The target is a bacterial protein annotated as a predicted acyltransferase of the LPLAT superfamily.

Target sequence: MTDWSSQGERGSRFAVRLILWIALHLGRAPARLLLYPITLYFLIKAGPQRRASRRFLTQVLGRPARLADIARHLHSFAATILDRVFLLAGRRELLDIRLHHPERVTDRVAAGQGFLLLGSHLGSFEILRALAIEEARLPLKILMYPTHNRIITELLHALNPAFADSVISLASPQPLLAVQENLQAGRIVGLLGDRYMPGEPTVICDFLGRRAAFPTGPLSLAAVTGVPVILPFGIYRGGNRYDVYFEILAERIELDRARRKASLQEWIQRYADCLAHYSREAPENWFNFYDFWEDADDERGTSQRAR

Starting minibinder sequence: LVKLVIYIQIYILIKIFKRYLKKNVKDPEEKKKLTKEFKKLMKEFLEIANSDEGEEFLEEYFGVDN

In silico complex, binder last:
């Protein structure tokens, strides 16, 4: 269990203060200079993350990953975290965010139709969340476990307290009832489909030419609630530019009762196929810095992954 | 090597800050106030970078969203 009084709190509070002071007075471009020592540190010192980056990039590119590929990968991650600071501080104007087919979301909201927004760690889901709440004023709730084990994440959310109101906690007594009530009210419920806690049910899908484990919970929820499922991707393009995509997975997830688990696996495979498509298109946006294929290789599927 | 990069970063930030003051801040008292704030931030930046707190921050930075 992570202790909130850990020795890292002073450094993290200073870093947020430094970033905001530089951004408010000097601008985003000077603040990005801080990404170089961060990226260099992780190239040299963060062996597990570097090895995970090399493993993923080698798989997705179909060739051995080069040091430049890994550096771009780590830098892109660090840049999206920095940009989250700007968005949470109300400085959206510093970013060039381009929406592709936003009517796939806005038309449903206008019709009072609740739906699931099933994201991933490809690109920045937090940038999408910030856009929905701050700029578009969309009725979005995020279904998630508490994230208190990361001081930076909690400091970032403290910059904009309205984000606390946008959460449905999986640790609460009746999270599925809360999801159903929000969907019936015409709200969007967002969740992530590419990670799971130890012991959660999974199925095996083909992903980028290898077998990977995916959680069954998100699309089981979709099947029970009977609402549309839309897949968002908030892709960082370098500089200050983001491209945001919305893919319609289904208007309704219908499962064959005679073969329910296999039917569910087929729907999750479609999610994995879409995730693979965008992973090939923007591989430097894959922010899962662990062996994504390990649990499928082990066949037991029981170990919690590092990050 | 990371400490060397941080020293270079501070030097570049100082140059950028001096240019910002020349272009954008005309009131001498505001220049003095901002310079004091900036110098305090750069001193604290160097102090944190030379401590265990700096390394702990960097480890947490890549732990965001986990």
């Amino acid at each position: 269990m992570t202790d909130w009084s850990s020795q890292g709190e002073r450094g993290s509070r200073f870093a947020v203060r430094l970033i905001l002071w530089i951004a408010l007075h000097l601008g985003r471009a000077p603040a990005r200079l801080l990404l170089y020592p961060i990226t260099l540190y992780f190239l040299i010192k963060a062996g597990p993350q570097r090895r995970a980056s090399r493993r993923f990039l080698t798989q997705v590119l179909g060739r051995p990953a080069r040091l430049a590929d890994i550096a771009r990968h780590l830098h892109s991650f660090a840049a999206t975290i920095l940009d989250r600071v700007f968005l949470l501080a109300g400085r959206r104007e510093l970013l060039d965010i381009r929406l592709h087919h936003p009517e796939r979301v806005t038309d449903r909201v206008a019709a009072g139709q609740g739906f699931l927004l099933l994201g991933s760690h490809l690109g920045s889901f937090e940038i999408l969340r910030a856009l929905a709440i701050e700029e578009a004023r969309l009725p979005l709730k995020i279904l998630m476990y508490p994230t208190h084990n990361r001081i930076i994440t909690e400091l970032l959310h403290a910059l904009n307290p309205a984000f606390a109101d946008s959460v449905i906690s999986l640790a609460s007594p009746q999270p599925l009832l809360a999801v159903q009530e929000n969907l019936q009210a015409g709200r969007i419920v967002g969740l992530l489909g590419d990670r799971y806690m130890p012991g959660e049910p999974t199925v095996i899908c083909d992903f980028l030419g290898r077998r990977a484990a995916f959680p069954t919970g998100p699309l089981s929820l979709a099947a029970v609630t009977g609402v549309p499922v839309i897949l968002p991707f908030g892709i960082y393009r370098g500089g200050n530019r983001y491209d945001v995509y919305f893919e319609i997975l289904a208007e309704r997830i219908e499962l064959d009762r005679a073969r329910r688990k296999a039917s569910l696996q087929e729907w999750i495979q479609r999610y994995a196929d879409c995730l693979a498509h965008y992973s090939r298109e923007a591989p430097e946006n894959w922010f899962n810095f662990y062996d994504f294929w390990e649990d499928a290789d082990d066949e037991r599927g029981t170990s919690q992954r590092a990050r | 090597l990371v400490k060397l990069v941080i020293y270079i970063q501070i030097y570049i930030l100082i140059k950028i800050f001096k240019r910002y003051l020349k272009k954008n801040v005309k009131d001498p008292e505001e220049k003095k106030k901002l310079t004091k704030e900036f110098k305090k931030l750069m001193k604290e930046f160097l102090e944190i970078a030379n401590s265990d707190e700096g390394e702990e921050f960097l480890e947490e930075y890549f732990g965001v969203d986990n």

All structures and binding effects described here are computed, and none has been measured.

## Variant 1: V5T

The starting design is the first reference, the design against which a variant is judged. Its Val5, in helix 1, rests on target Pro37 and Leu40. Replacing it with threonine is expected to reduce affinity sharply, and no reliable bound arrangement emerges. Threonine exchanges a methyl for a hydroxyl, which may suit this nonpolar patch less well, but that hardly explains so large an effect.

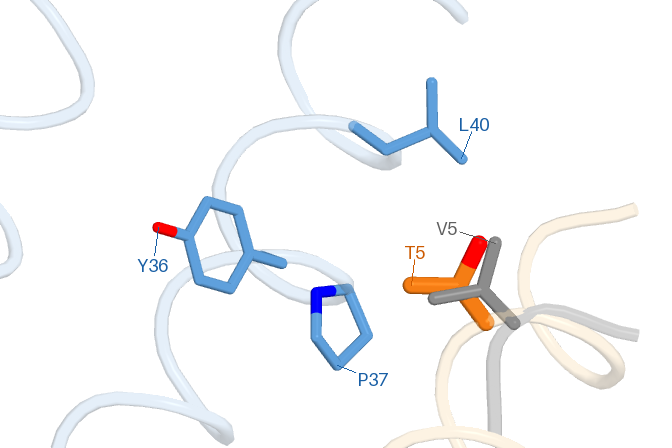
V5T laid onto the starting design's pose near target Tyr36, Pro37 and Leu40, with the old side chain gray, the new one orange and target residues blue. Dashes in these pictures mark polar contacts in a single prediction; only those that persist from model to model count as bonds in the text.

## Variant 2: E59Y

Binder Glu59, in helix 3, only grazes target Tyr41. Tyrosine here is expected to reduce affinity. The ring makes marginal contact with target Phe42 and Gln49, while binder Ile12, Phe57 and Tyr61 lose their packing against target Leu33, Ile152 and Ile38, respectively. The added bulk seems to disturb other contacts while contributing little itself.

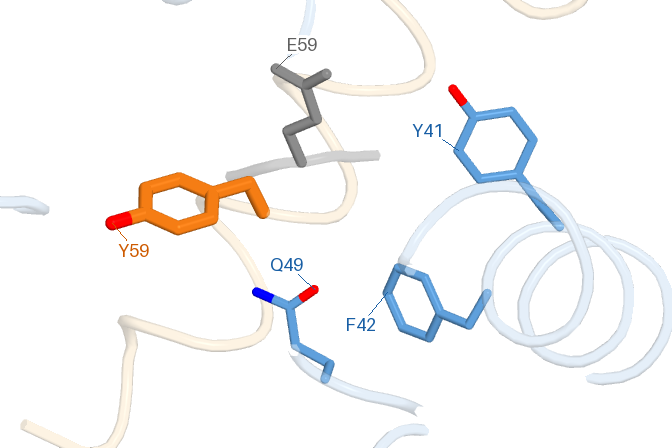
E59Y with target Tyr41, Phe42 and Gln49.

## Variant 3: F57Y

Phe57, also in binder helix 3, lies against target Ser12, Ala15 and Ile152. Adding a hydroxyl to its ring is expected to enhance affinity, and F57Y becomes part of the reference.

Tyr57 keeps target Ala15 but otherwise settles against Gly11, Phe14 and Leu18. Binder Leu1 and Val5 gain contact with target Tyr41, while binder Gln9 loses its hydrogen bond to the backbone of target Leu33. The hydroxyl has no evident hydrogen-bond partner on the target, so the benefit probably comes from repacking.

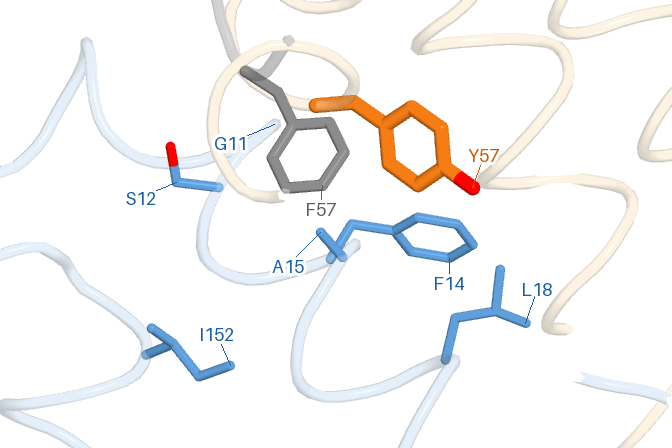
F57Y with target Gly11, Ser12, Phe14, Ala15, Leu18 and Ile152.

## Variant 4: E47W

In binder helix 2, Glu47 forms a salt bridge with target Arg10. A large reduction in affinity is expected when tryptophan takes its place. Trp47 finds no lasting partner, the binder shifts, and its Leu1 and Val5 come away from target Tyr41. Tryptophan can stack against arginine, but here it apparently offers nothing to make up for the lost charge pair.

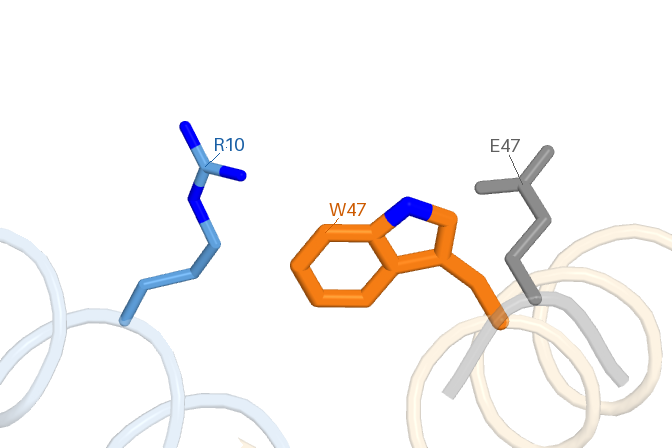
E47W with target Arg10.

## Variant 5: L34F

Binder Leu34, in helix 2, packs against target His25. The phenylalanine replacement is expected to reduce affinity greatly. The complex cannot be modelled with confidence, so the cause is uncertain. A rigid, larger ring may fit poorly against the target or between the binder's own helices.

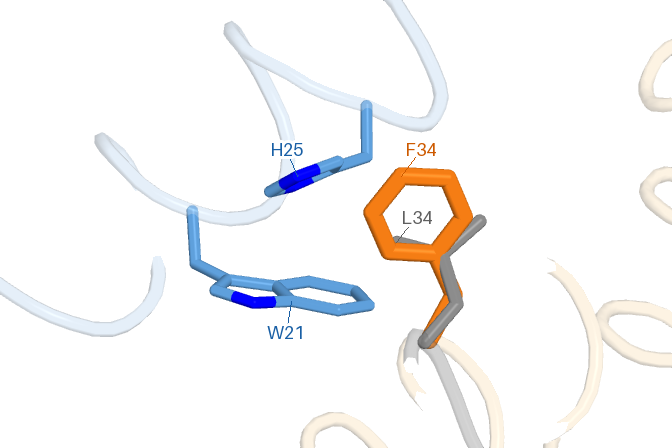
L34F laid onto the reference pose, with target Trp21 and His25.

## Variant 6: D65E

Asp65, in the binder's C-terminal loop, makes a salt bridge with target Arg84 and a hydrogen bond from its backbone to target Arg195. Lengthening it to glutamate is expected to leave affinity about the same, and the reference keeps aspartate. Glu65 loses both interactions and merely brushes target His121 and Arg195, which suggests that these terminal contacts contribute little.

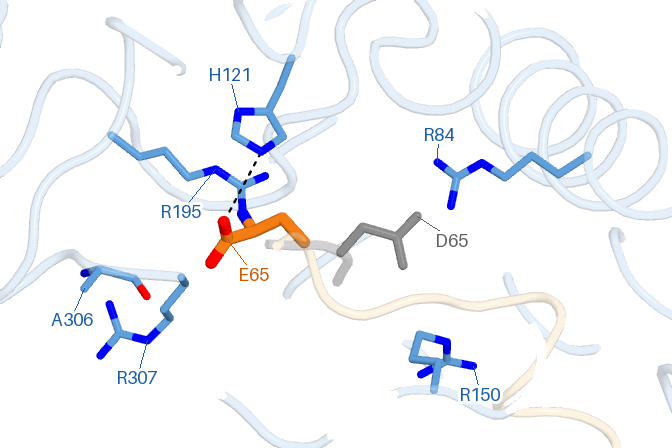
D65E with target Arg84, His121, Arg150, Arg195, Ala306 and Arg307.

## Variant 7: L13G

Leu13 of binder helix 1 sits against a hydrophobic cluster formed by target Leu18, Ile22 and Leu34. With glycine, affinity is expected to fall steeply, and the binder has no dependable placement. Glycine removes the side chain that covers this cluster and also favors helices poorly, so both packing and folding may suffer.

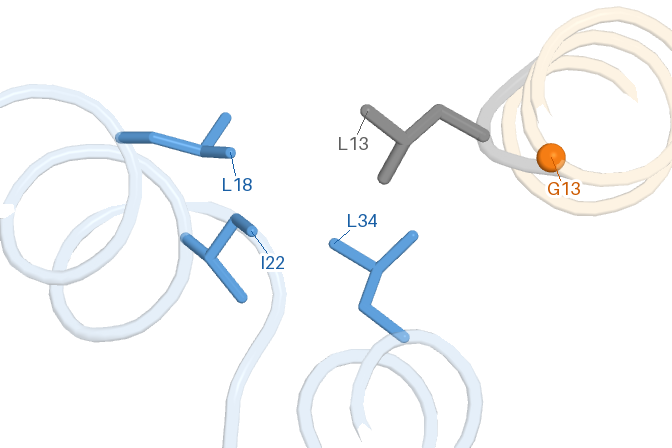
L13G with target Leu18, Ile22 and Leu34.

## Variant 8: E60F

In the reference, Glu60 of binder helix 3 forms a salt bridge with target Arg150 and hydrogen bonds with Ser12, Arg150 and the backbone of Ile151 and Ile152. It also packs against target Ser12, Ala15 and Ile152. Phenylalanine at this position is expected to enhance affinity, so E60F joins F57Y in the reference.

Phe60 retains that packing and extends it to target Val16, Ile81 and Val85. Nearby, binder Tyr61 gains target Ala78, and binder Val64 gains target Ile152. The site is largely nonpolar, and covering it with a hydrophobic side chain probably outweighs the lost polar bonds, since a carboxylate is costly to remove from water.

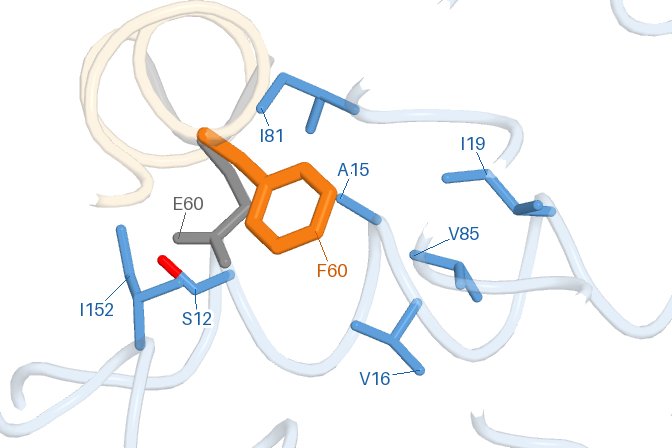
E60F with target Ser12, Ala15, Val16, Ile19, Ile81, Val85 and Ile152.

## Variant 9: Q9H

Binder Gln9, in helix 1, now hydrogen-bonds to the backbone of target Leu34 and packs against Leu34, Pro37 and Ile38. Little change in affinity is expected from histidine, which is not carried forward. His9 reproduces both the bond and the packing, so either hydrogen-bond donor appears able to serve here.

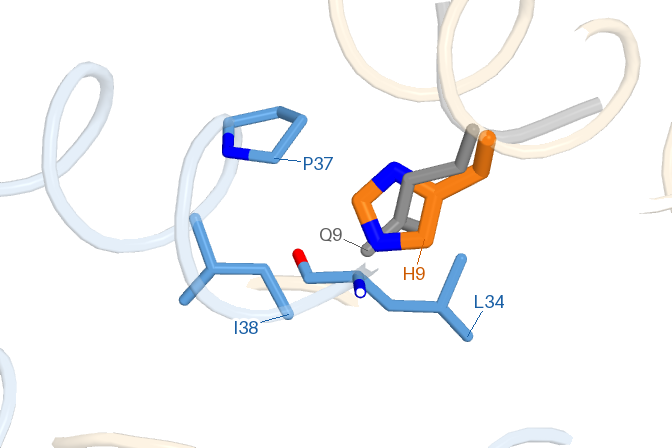
Q9H with target Leu34, Pro37 and Ile38.

## Variant 10: E56L

Glu56, in binder helix 3, lies against target Glu9 and Gly11 and hydrogen-bonds to the Gly11 backbone. Leucine is expected to reduce affinity by a wide margin.

Leu56 instead contacts target Phe14 and Tyr41, with its backbone hydrogen-bonded to Tyr41. Binder Tyr57 moves onto target Ile19 and Ile38, and binder Gln9 loses its bond to target Leu34. Leucine's side chain cannot hydrogen-bond, and it may draw helix 3 into a less favorable arrangement. New hydrophobic contacts can come at the expense of the overall fit.

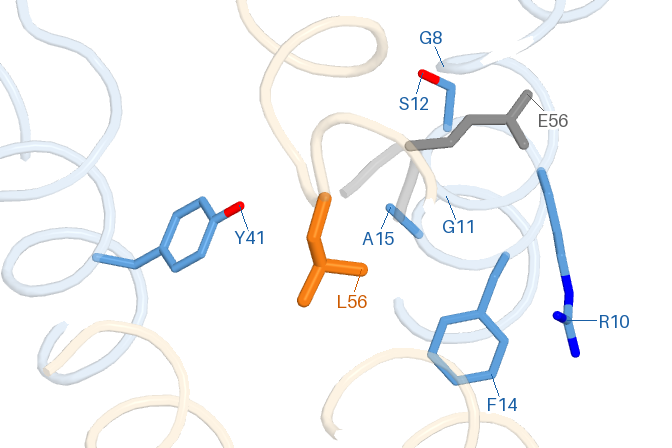
E56L with target Gly8, Arg10, Gly11, Ser12, Phe14, Ala15 and Tyr41.

## Variant 11: V64F

Val64, in the binder's C-terminal loop, touches target Ile81, Arg84, Ile152 and Leu156. Affinity is expected to hold roughly steady with phenylalanine, and valine stays in the reference. Phe64 makes no persistent target contact, while binder Phe60 gains target Ile19. That gain may compensate, or the loop's packing may simply matter little.

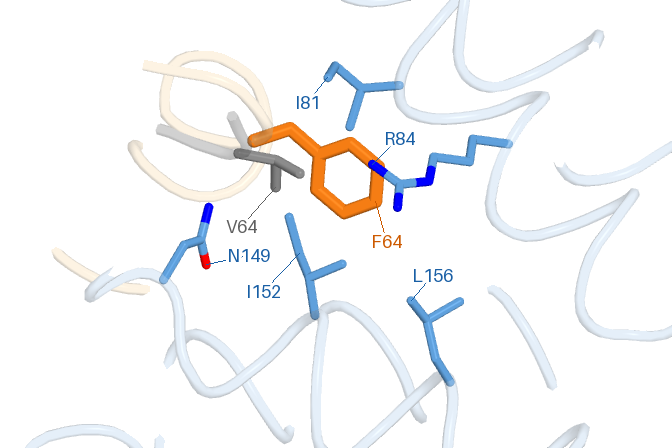
V64F with target Ile81, Arg84, Asn149, Ile152 and Leu156.

## Variant 12: V5T

The threonine replacement returns on a reference carrying F57Y and E60F, where binder Val5 contacts target Pro37 and Tyr41. This time affinity is expected to be essentially unchanged, and valine is retained. Thr5 keeps target Pro37 but loses Tyr41, and binder Phe60 gains target Ile19.

The contrast with variant 1 suggests that a replacement's effect depends on the rest of the design. A better-seated helix 3 may make the binder less reliant on position 5, although neither F57Y nor E60F can be singled out for this tolerance.

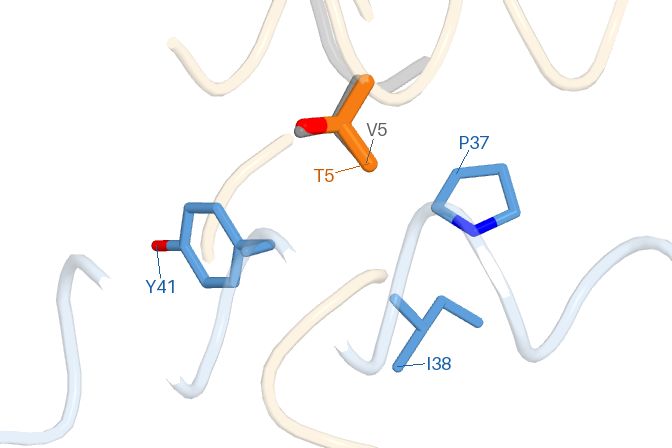
V5T with target Pro37, Ile38 and Tyr41.

## Variant 13: F60M

Binder Phe60 covers target Ser12, Ala15, Val16, Ile81, Val85 and Ile152. Methionine is expected to give comparable affinity, and the reference keeps phenylalanine. Met60 no longer reaches target Ile81 or Val85 but holds the rest of the patch. Read with variant 8, this suggests that the site favors a sizable hydrophobic side chain without requiring a ring.

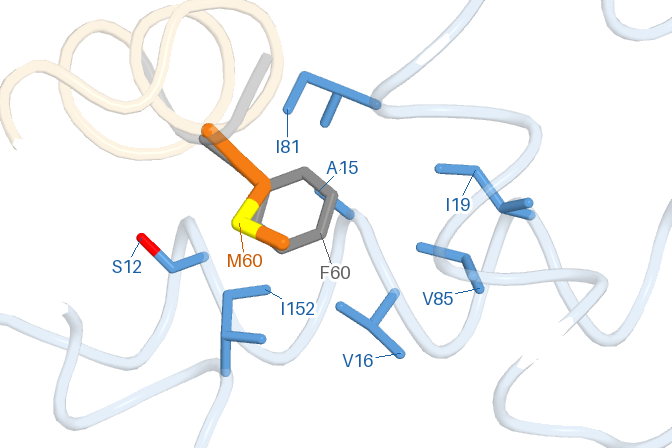
F60M with target Ser12, Ala15, Val16, Ile19, Ile81, Val85 and Ile152.

## Variant 14: E44G

Glu44, in binder helix 2, packs against target Phe14 and forms a salt bridge with target Arg17. Replacement by glycine is expected to reduce affinity severely. Gly44 scarcely reaches Phe14, the salt bridge is gone, and binder Tyr61 loses target Ala78. Lost charge, lost packing and a less stable helix could all contribute, and this variant does not separate them.

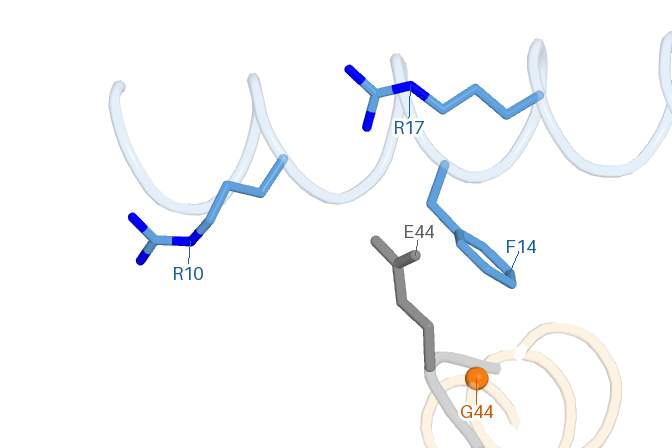
E44G with target Arg10, Phe14 and Arg17.

## The resulting design

The best design overall carries F57Y and E60F. Its interface is confidently modelled, and it is expected to have much higher affinity than the starting design.

Final sequence: LVKLVIYIQIYILIKIFKRYLKKNVKDPEEKKKLTKEFKKLMKEFLEIANSDEGEEYLEFYFGVDN

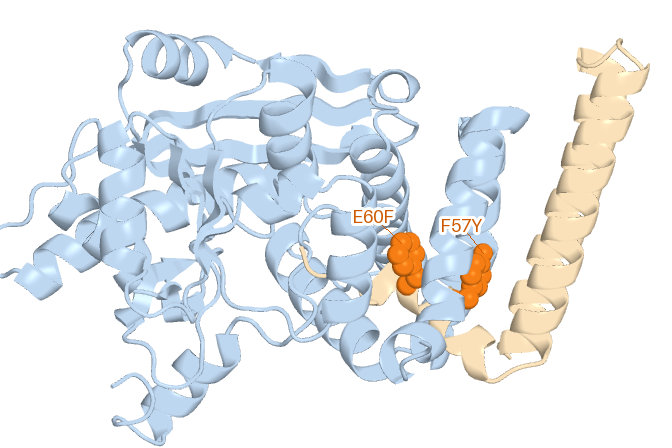
The whole final complex, with the target pale blue, the binder pale orange and the side chains that differ from the start as orange spheres.

The predictions favor a binder that covers this target's hydrophobic helical surface and pairs with the arginines beside it. In binder helix 3, that means tyrosine at 57 against target Phe14, Ala15 and Leu18, and phenylalanine or methionine at 60 against target Ala15, Val16 and Ile152. Binder Leu13 on target Leu18, Ile22 and Leu34 is best kept, as is binder Leu34 on target His25. Binder Tyr61 and Phe62 also pack extensively, though neither is varied here.

Glutamate is favored at binder positions 44 and 47, opposite target Arg17 and Arg10, and at 56, beside the backbone of target Gly11. Binder position 9 accepts glutamine or histidine, positions 64 and 65 tolerate the replacements tried, and position 5 accepts threonine only in the improved design. The predictions argue against glycine at binder positions 13 and 44, aromatic bulk at 34, 47 and 59, and leucine at 56.